# Substitutions in an antibody Fv modelled against non-specific lipid-transfer protein 2

The target was non-specific lipid-transfer protein 2 from Pentapetalae, a member of a family of small, disulfide-rich plant proteins. The site lay across two helical stretches, one near the N-terminus and one in the second half of the chain. All structures and binding effects described here were computed, and none was measured.

Target sequence: VTCSPVQLSPCLGPINSGAPSPTTCCQKLREQRPCLCGYLKNPSLRQYVNSPNARKLASNCGVPVPQC

Starting Fv: VH: QVQLVQSGAEVKKPGASVKVSCKASGYTFTKYAISWVRQAPGQGIEWMGWILPLVDYANYAQKVQGRVTMTTDRSTSTAYMDLRSLRSDDTAVYYCARESLGFLAEPGEEEEDIVWGQGTTVTVSS VL: DVVMTQSPLSLPVTLGQPASISCRSSQSLSDSYGDADLNWFQQRPGQSPRRLIYKVSNRDSGVPDRFSGSGSGTDFTLKISRVEAEDVGFYYCMQKLGFTATFGGGTKVEIK

Modelled complex:
Amino acid sequence: VTCSPVQLSPCLGPINSGAPSPTTCCQKLREQRPCLCGYLKNPSLRQYVNSPNARKLASNCGVPVPQC
Amino acid sequence: QVQLVQSGAEVKKPGASVKVSCKASGYTFTKYAISWVRQAPGQGIEWMGWILPLVDYANYAQKVQGRVTMTTDRSTSTAYMDLRSLRSDDTAVYYCARESLGFLAEPGEEEEDIVWGQGTTVTVSS
Amino acid sequence: DVVMTQSPLSLPVTLGQPASISCRSSQSLSDSYGDADLNWFQQRPGQSPRRLIYKVSNRDSGVPDRFSGSGSGTDFTLKISRVEAEDVGFYYCMQKLGFTATFGGGTKVEIK
């Protein structure tokens, strides 16, 4: 898979507000799963991806957050 | 050269609306966010919100939530801030600023310089 | 919302002397790695704001090295090692936590 943060744009609502995740958000999160550790290591992206709402989203989509 | 050019000064009565424009040039409009701040006379800077033109997603400060709408027109590389139900304490200079896209940013673009518009004075008086 | 409190509100300084501005947040801004998105802005009289420092201690492009930032958690500091006449104006800290931002109330730097 090509790692690109923009692919997670369907997840902006759930990440920002905790809104219910659309199916497209979960699909993109699964496709981008191999990329998540890289995103978590990037200081500029970390505050968005490593938030309580992002963790809740990952759980709701059934996508495990990797230990990095 | 990156530039943000804002629309001219506005004088409004309470209850009216104002729409401030921010024309961007010199860069790829969808690669950055546009933030809006304001500064009342003799006061500090207040953040109002940001918009991501790439995905048409906006987020607003709680104080102005429900009264503000931020939009963009990609074909003209222009951002707009529409503030409704104006009150006298909305009198301020309004600024737009170009910022990083946050988690949508491509690698290496996360911490680029902020570019500011020149400001738009909005006066709300009865 | 995160409240940002700056001190002092007014800072008269002598040219060539150091200046220090404090910013405190109502909650920790540090992530689990110790990084915080705490920024410092300068606004000279009659001008748009200009970012000086991002992510606590990183100078923006074109910012003189007499400006430095430090801090963690809830306490952050902007220092000017030798104040010059062009440094007169207002200074603001600004935090980004999640999708929102908050500015401090500002510190006026003036030559005494």

Residues are numbered sequentially along each chain, without an antibody numbering scheme. Binder residues carry the prefix VH or VL, and unprefixed residues belong to the target. Each variant was made from, and compared with, the best design at that point, called the parent sequence.

## The central face and its surrounding loops

The first variant combined VH Y57→F in CDR-H2 with VH G102→T in CDR-H3. The tyrosine had rested against L12 and G13 and made both packing contact and a hydrogen bond with N16, while the glycine had only grazed L45 and Y48. The model suggested that the pair left affinity for the target far lower than before. No reliable complex emerged. Loss of the tyrosine hydroxyl or crowding by the branched threonine could have been responsible.

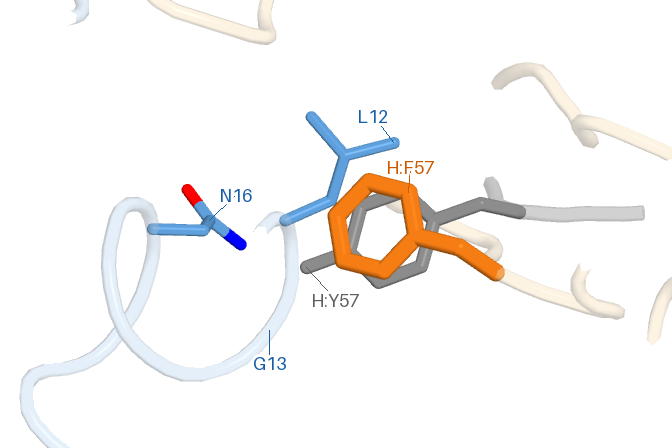
VH Y57→F beside L12, G13 and N16, with the old side chain in gray, the new one in orange and target residues in blue. Throughout, dashed lines are the polar contacts of just the one model drawn; the text follows the consensus of the predictions, so the two can differ.

The next substitutions were VH A105→P and VH E110→Y, both in CDR-H3, where the alanine had brushed P5 and the glutamate had hydrogen-bonded to N42. Introducing them was predicted to decrease affinity sharply. The binding mode was too uncertain for contacts to be assigned. Proline may have constrained the loop unfavorably, or tyrosine may have been a poor replacement for the carboxylate.

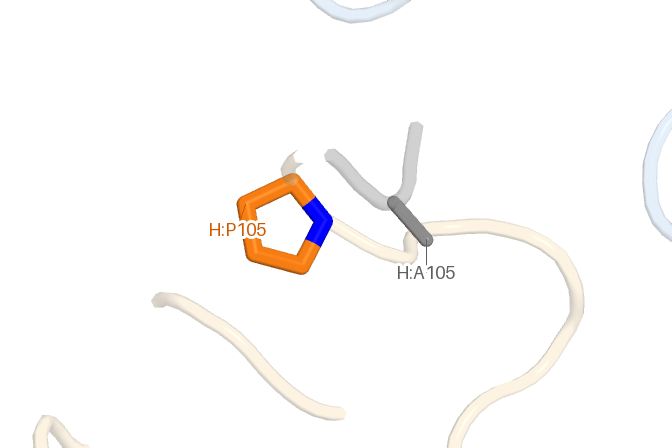
VH A105→P, with the variant superposed on the earlier design's pose and no target residue near enough to be drawn.

VH V55→H replaced a small CDR-H2 side chain that lay against S9. Per the model, it probably impaired recognition of the target severely, and the Fv could not be placed with confidence. Because this was the only change, it suggested that the space beside S9 suited a compact valine better than a larger, polar ring.

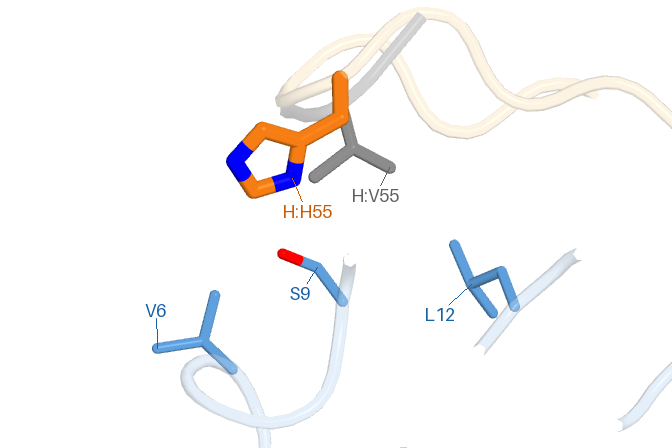
VH V55→H near V6, S9 and L12, with the variant superposed on the earlier design's pose.

VH F103→A in CDR-H3 was paired with VL F99→L in CDR-L3. Both phenylalanines had contacted L12 and Y48, and the VL ring also reached I15 and N16. The model put the affinity of this variant far below that of the parent sequence and gave no dependable arrangement of the complex. Shrinking both side chains presumably left the hydrophobic surface between the helices poorly covered, although their separate contributions were unresolved.

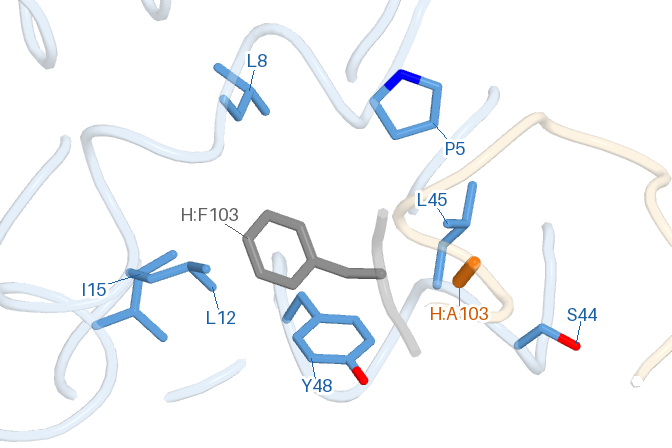
VH F103→A among P5, L8, L12, I15, L45 and Y48.

## CDR-H2 and its neighbors across the site

VH L54→R changed the CDR-H2 residue that sat against V6. Introducing it greatly increased predicted affinity, and the variant became the parent sequence. The arginine still packed against V6 and showed no new hydrogen bond or salt bridge, so its contacts did not explain the gain. One possibility is that its aliphatic stem covered the valine while its charged tip favored the surrounding solvent.

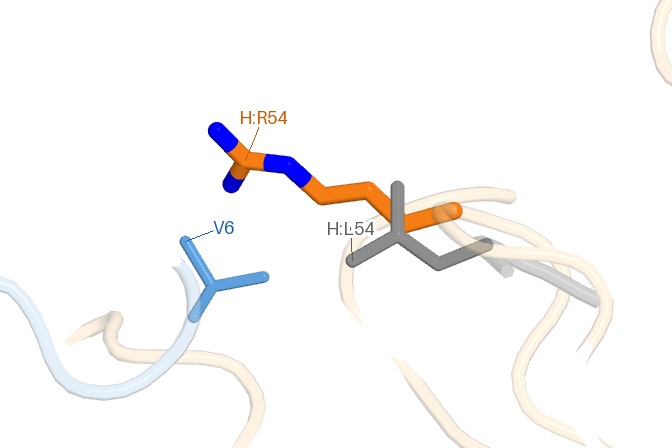
VH L54→R next to V6.

VH V55→T was then combined with VL G98→Y in CDR-L3. The valine had packed against S9, and the glycine backbone had hydrogen-bonded to Q47. Per the model, the pair probably impaired recognition, and it was not retained. The tyrosine kept the backbone bond and added packing against Q47, S51 and P52, whereas the threonine only skimmed S9. The added surface may have failed to offset looser packing at S9, or the tyrosine may have carried a cost of its own.

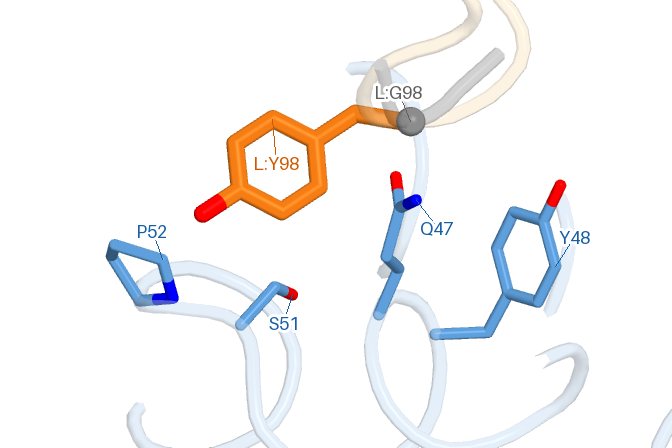
VL G98→Y with Q47, Y48, S51 and P52.

Another variant carried VH Y57→V and VL Y33→W. The VH tyrosine had covered L12 and G13 and bonded to N16, and the VL tyrosine, in CDR-L1, had lain along R46. The model suggested that these substitutions left affinity much lower, with no trustworthy bound structure. Valine lacks the reach and the hydroxyl of tyrosine, and the larger indole may have fitted poorly beside R46. Either could account for the result.

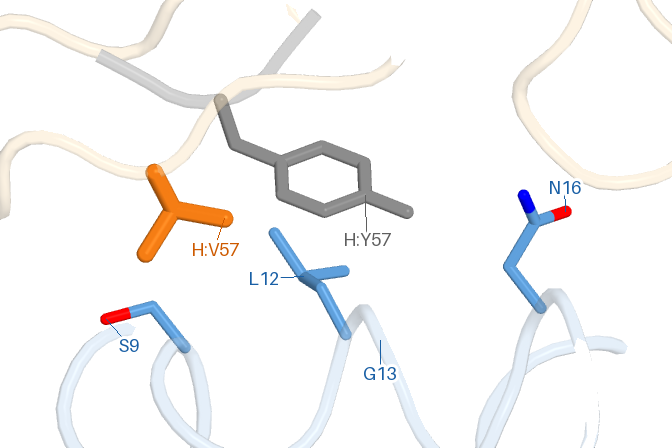
VH Y57→V facing S9, L12, G13 and N16.

VH Y57→H was tested with VH F103→L. The tyrosine had the same partners as before, and in this parent sequence the phenylalanine touched P5, V6, L8, S9, L12 and Y48. Introducing the pair caused a large fall in predicted affinity. The Fv shifted on the target, with the histidine packing against S9 and bonding to its backbone, and the leucine meeting S44 and Y48. New contacts formed at S4 and V6, but VH V55 left S9, and the VH N59 hydrogen bond to N16 and the VL D31 salt bridge to R46 disappeared. The smaller side chains seemed unable, together, to hold the original alignment.

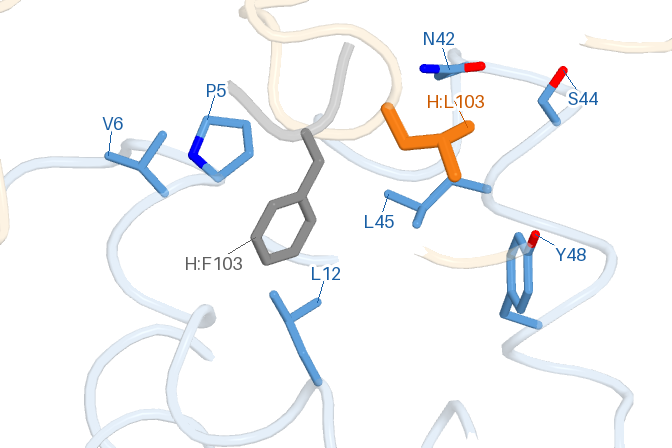
VH F103→L amid P5, V6, L12, S44, L45 and Y48.

## CDR-H3 and the VL loops along P43 to Y48

VL L97→Q altered a CDR-L3 residue that made only glancing contact with Q47. Per the model, it probably impaired recognition severely. The glutamine was just as peripheral, and contacts were even added elsewhere: VH L52 against L12, VH Y57 against N16, and a hydrogen bond from VH E106 to S4. These changes offered no explanation for the loss.

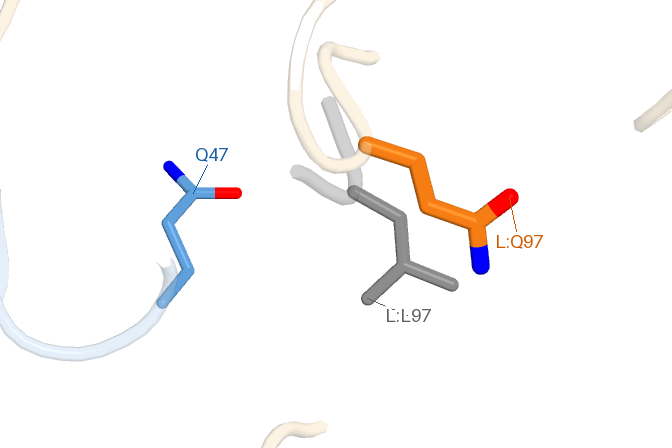
VL L97→Q beside Q47.

VH G102→P was next combined with VL D35→N in CDR-L1. The glycine had lightly touched S44 and L45, while the aspartate had packed against P43 and formed a salt bridge with R46. The model suggested that the pair left affinity far lower, so the parent sequence stood. The proline merely brushed S44, and the asparagine had no stable contact with the target. Removing the negative charge opposite R46 was a plausible cause, though it was not tested alone.

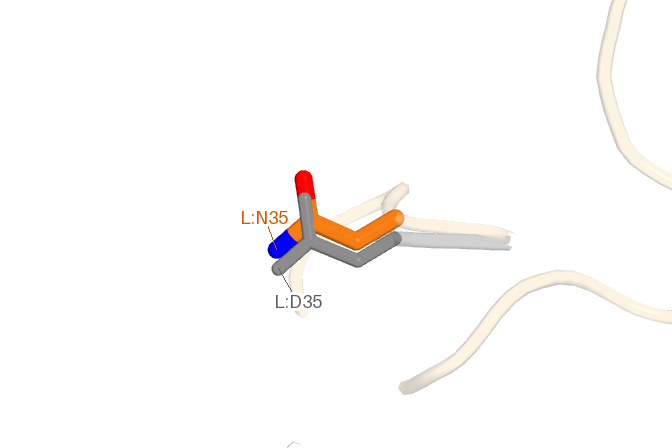
VL D35→N, with the old binder superposed on the new pose and no target residue within drawing range.

In the following variant, VH G102→P accompanied VH L101→H. The glycine had been in marginal contact with S44 and L45, and the leucine with Y48. Introducing these substitutions strongly increased predicted affinity, and both were carried into a new parent sequence. The histidine packed against Y48 and hydrogen-bonded to it, the proline settled against S44, L45 and Y48, and the VL K96 backbone gained a hydrogen bond to Q47. Proline may have stiffened the loop in a shape that presented the imidazole to Y48, but neither substitution could be credited alone. Its presence here also pointed toward VL D35→N as the liability in the preceding variant.

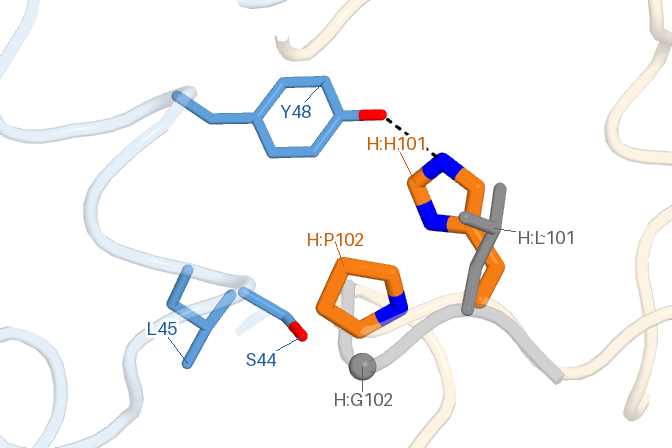
VH G102→P and VH L101→H with S44, L45 and Y48.

VL L97→G removed the side chain at the fringe of Q47. Per the model, it probably left recognition intact, and the parent sequence was kept. Glycine made similarly faint contact with Q47, suggesting that the leucine side chain contributed little in this background.

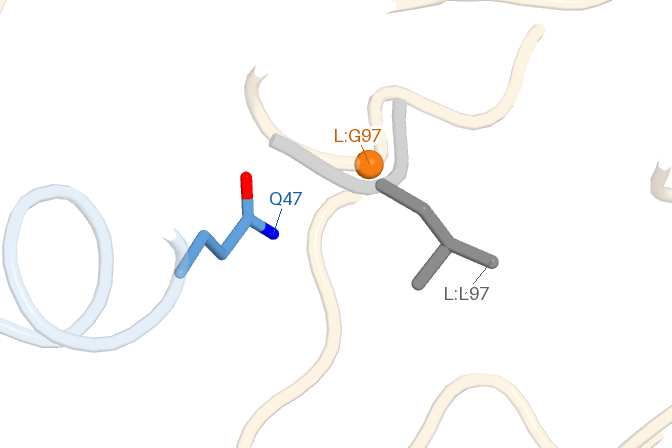
VL L97→G near Q47.

VL F99→T replaced the ring that spanned L12, I15, N16 and Y48. The model suggested that it left affinity lower than before, and it was not adopted. Threonine hydrogen-bonded to N16 and packed against N16 and Y48 but did not reach L12 or I15. VH W50 gained packing with Y48 and VH Y57 with N16, while hydrogen bonds from VH N59 to N16 and from the VL G98 backbone to Y48 were lost. The new polar contact apparently did not repay the lost hydrophobic coverage and displaced bonds.

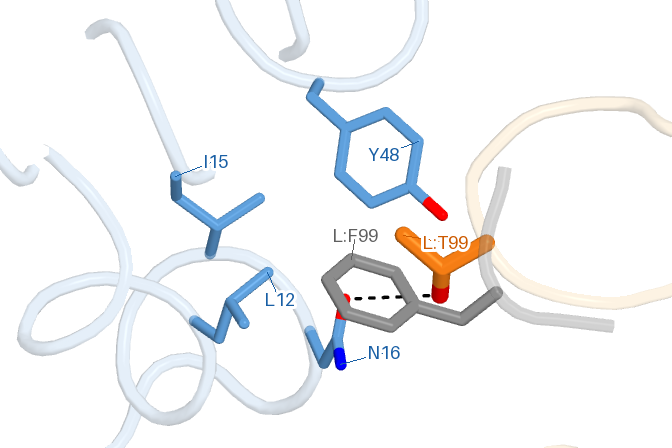
VL F99→T with L12, I15, N16 and Y48.

## The flanks at V6 and S44 to Q47

VH R54→Y and VH V55→Y changed the CDR-H2 residues resting on V6 and S9, respectively. Introducing both markedly decreased predicted affinity. VH Y54 still contacted V6, and VH Y55 packed against V6 and S9 and hydrogen-bonded to the V6 backbone. These contacts gave no evident reason for the decline, although it agreed with the earlier results favoring arginine at VH 54 and valine at VH 55.

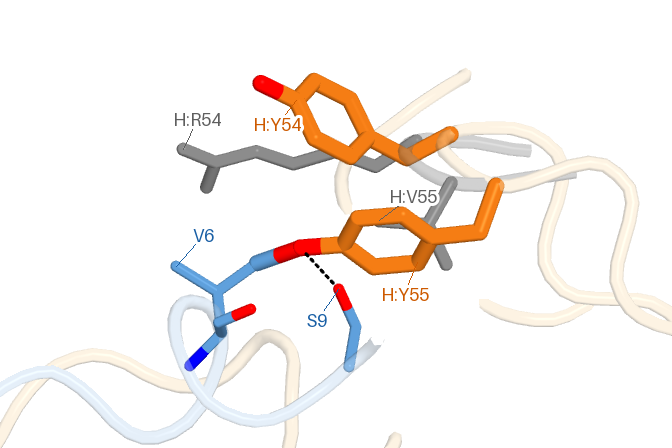
VH V55→Y and VH R54→Y beside V6 and S9.

VL L97→E placed a charge where leucine had scarcely met Q47. Per the model, recognition was probably about the same, and the leucine was retained. Glutamate also stayed at the margin of Q47. Tolerance of glycine and glutamate suggested a permissive position, but glutamine had been tested in an earlier parent sequence and its large penalty remained unexplained.

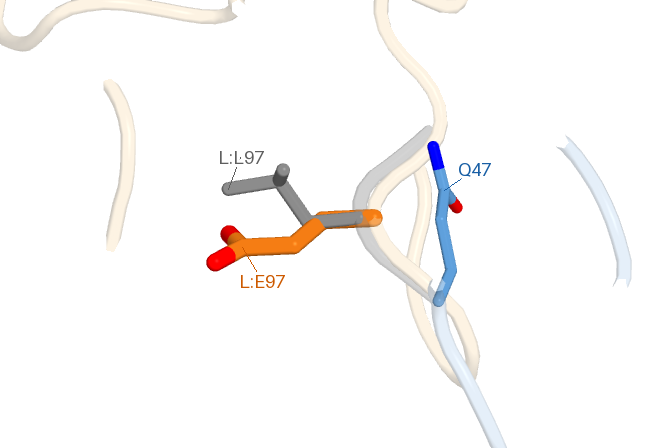
VL L97→E next to Q47.

VH P102→K exchanged the proline that lay against S44, L45 and Y48. The model suggested that it left affinity far below that of the parent sequence. Lysine kept contact only with S44. The adjacent VH F103 gained packing with V6 but withdrew from L45 and Y48, and the VL K96 backbone bond to Q47 was lost. The compact, rigid proline therefore seemed to help position its neighbors in this loop, in addition to making its own contacts.

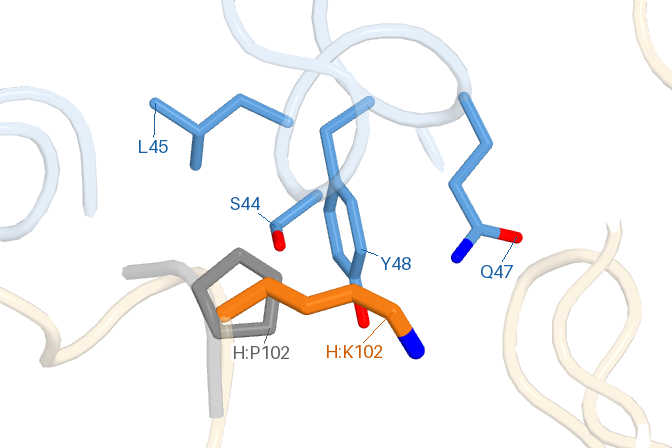
VH P102→K with S44, L45, Q47 and Y48.

VH R54→L and VH P102→G restored starting residues in place of the arginine on V6 and the proline on S44, L45 and Y48. Introducing them greatly decreased predicted affinity. Leucine still packed against V6, but glycine only grazed S44 and L45. VH H101, although unchanged, lost its packing and hydrogen bond with Y48, and the VH F103 backbone lost its bond to V6. CDR-H3 instead gained contacts through VH L104 with V6, VH A105 with L45 and VH P107 with Y39. This rearrangement fitted the idea that the histidine depended on the proline, though the simultaneous loss of arginine prevented apportioning the effect.

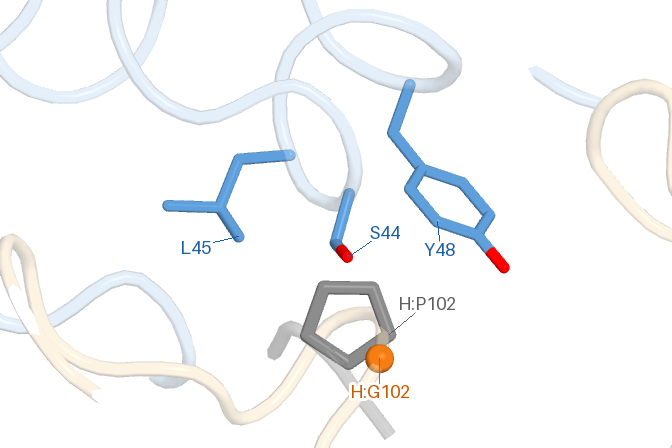
VH P102→G beside S44, L45 and Y48.

## The interface as a whole

The best design carried VH L54→R, VH L101→H and VH G102→P, with VL unchanged. It was predicted to bind far better than the starting Fv, and its interface was modelled with confidence.

Final Fv: VH: QVQLVQSGAEVKKPGASVKVSCKASGYTFTKYAISWVRQAPGQGIEWMGWILPRVDYANYAQKVQGRVTMTTDRSTSTAYMDLRSLRSDDTAVYYCARESHPFLAEPGEEEEDIVWGQGTTVTVSS VL: DVVMTQSPLSLPVTLGQPASISCRSSQSLSDSYGDADLNWFQQRPGQSPRRLIYKVSNRDSGVPDRFSGSGSGTDFTLKISRVEAEDVGFYYCMQKLGFTATFGGGTKVEIK

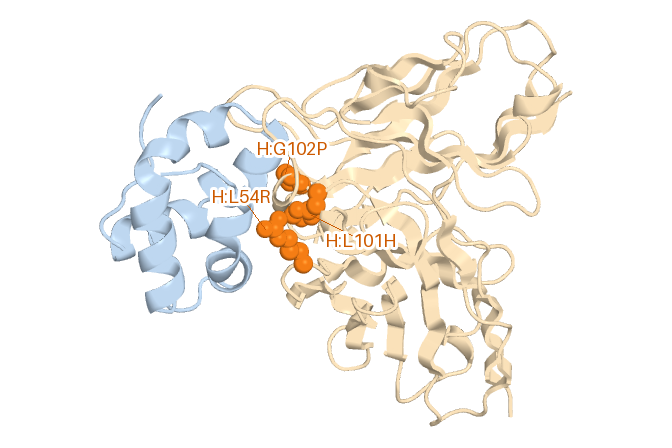
The whole final complex, with the target in pale blue, the binder in pale orange and side chains that differ from the start shown as orange spheres.

The predictions favored large aromatic side chains over the hydrophobic surface around L12 and Y48, supplied by VH F103 and VL F99. Beside them, VH Y57 covered L12 and G13 and, with VH N59, hydrogen-bonded to N16. At the V6 and S9 edge, the preferred residues were arginine at VH 54 and a small, nonpolar valine at VH 55.

Along the other helix, the predictions favored a rigid proline at VH 102 together with a histidine at VH 101 that could bond to Y48. R46 was met by the carboxylates of VL D31 and VL D35 and the ring of VL Y33, while the CDR-L3 backbone bonded to Q47 and Y48. The evidence for VH Y57, VH F103, VL Y33 and VL D35 came only from paired substitutions and was correspondingly less certain.

The predictions argued against shrinking the central aromatics, enlarging VH 55, neutralizing the charge facing R46, or replacing the proline with a flexible residue once the histidine was present. Added contacts alone were a poor guide, since several variants gained them and still lost predicted affinity.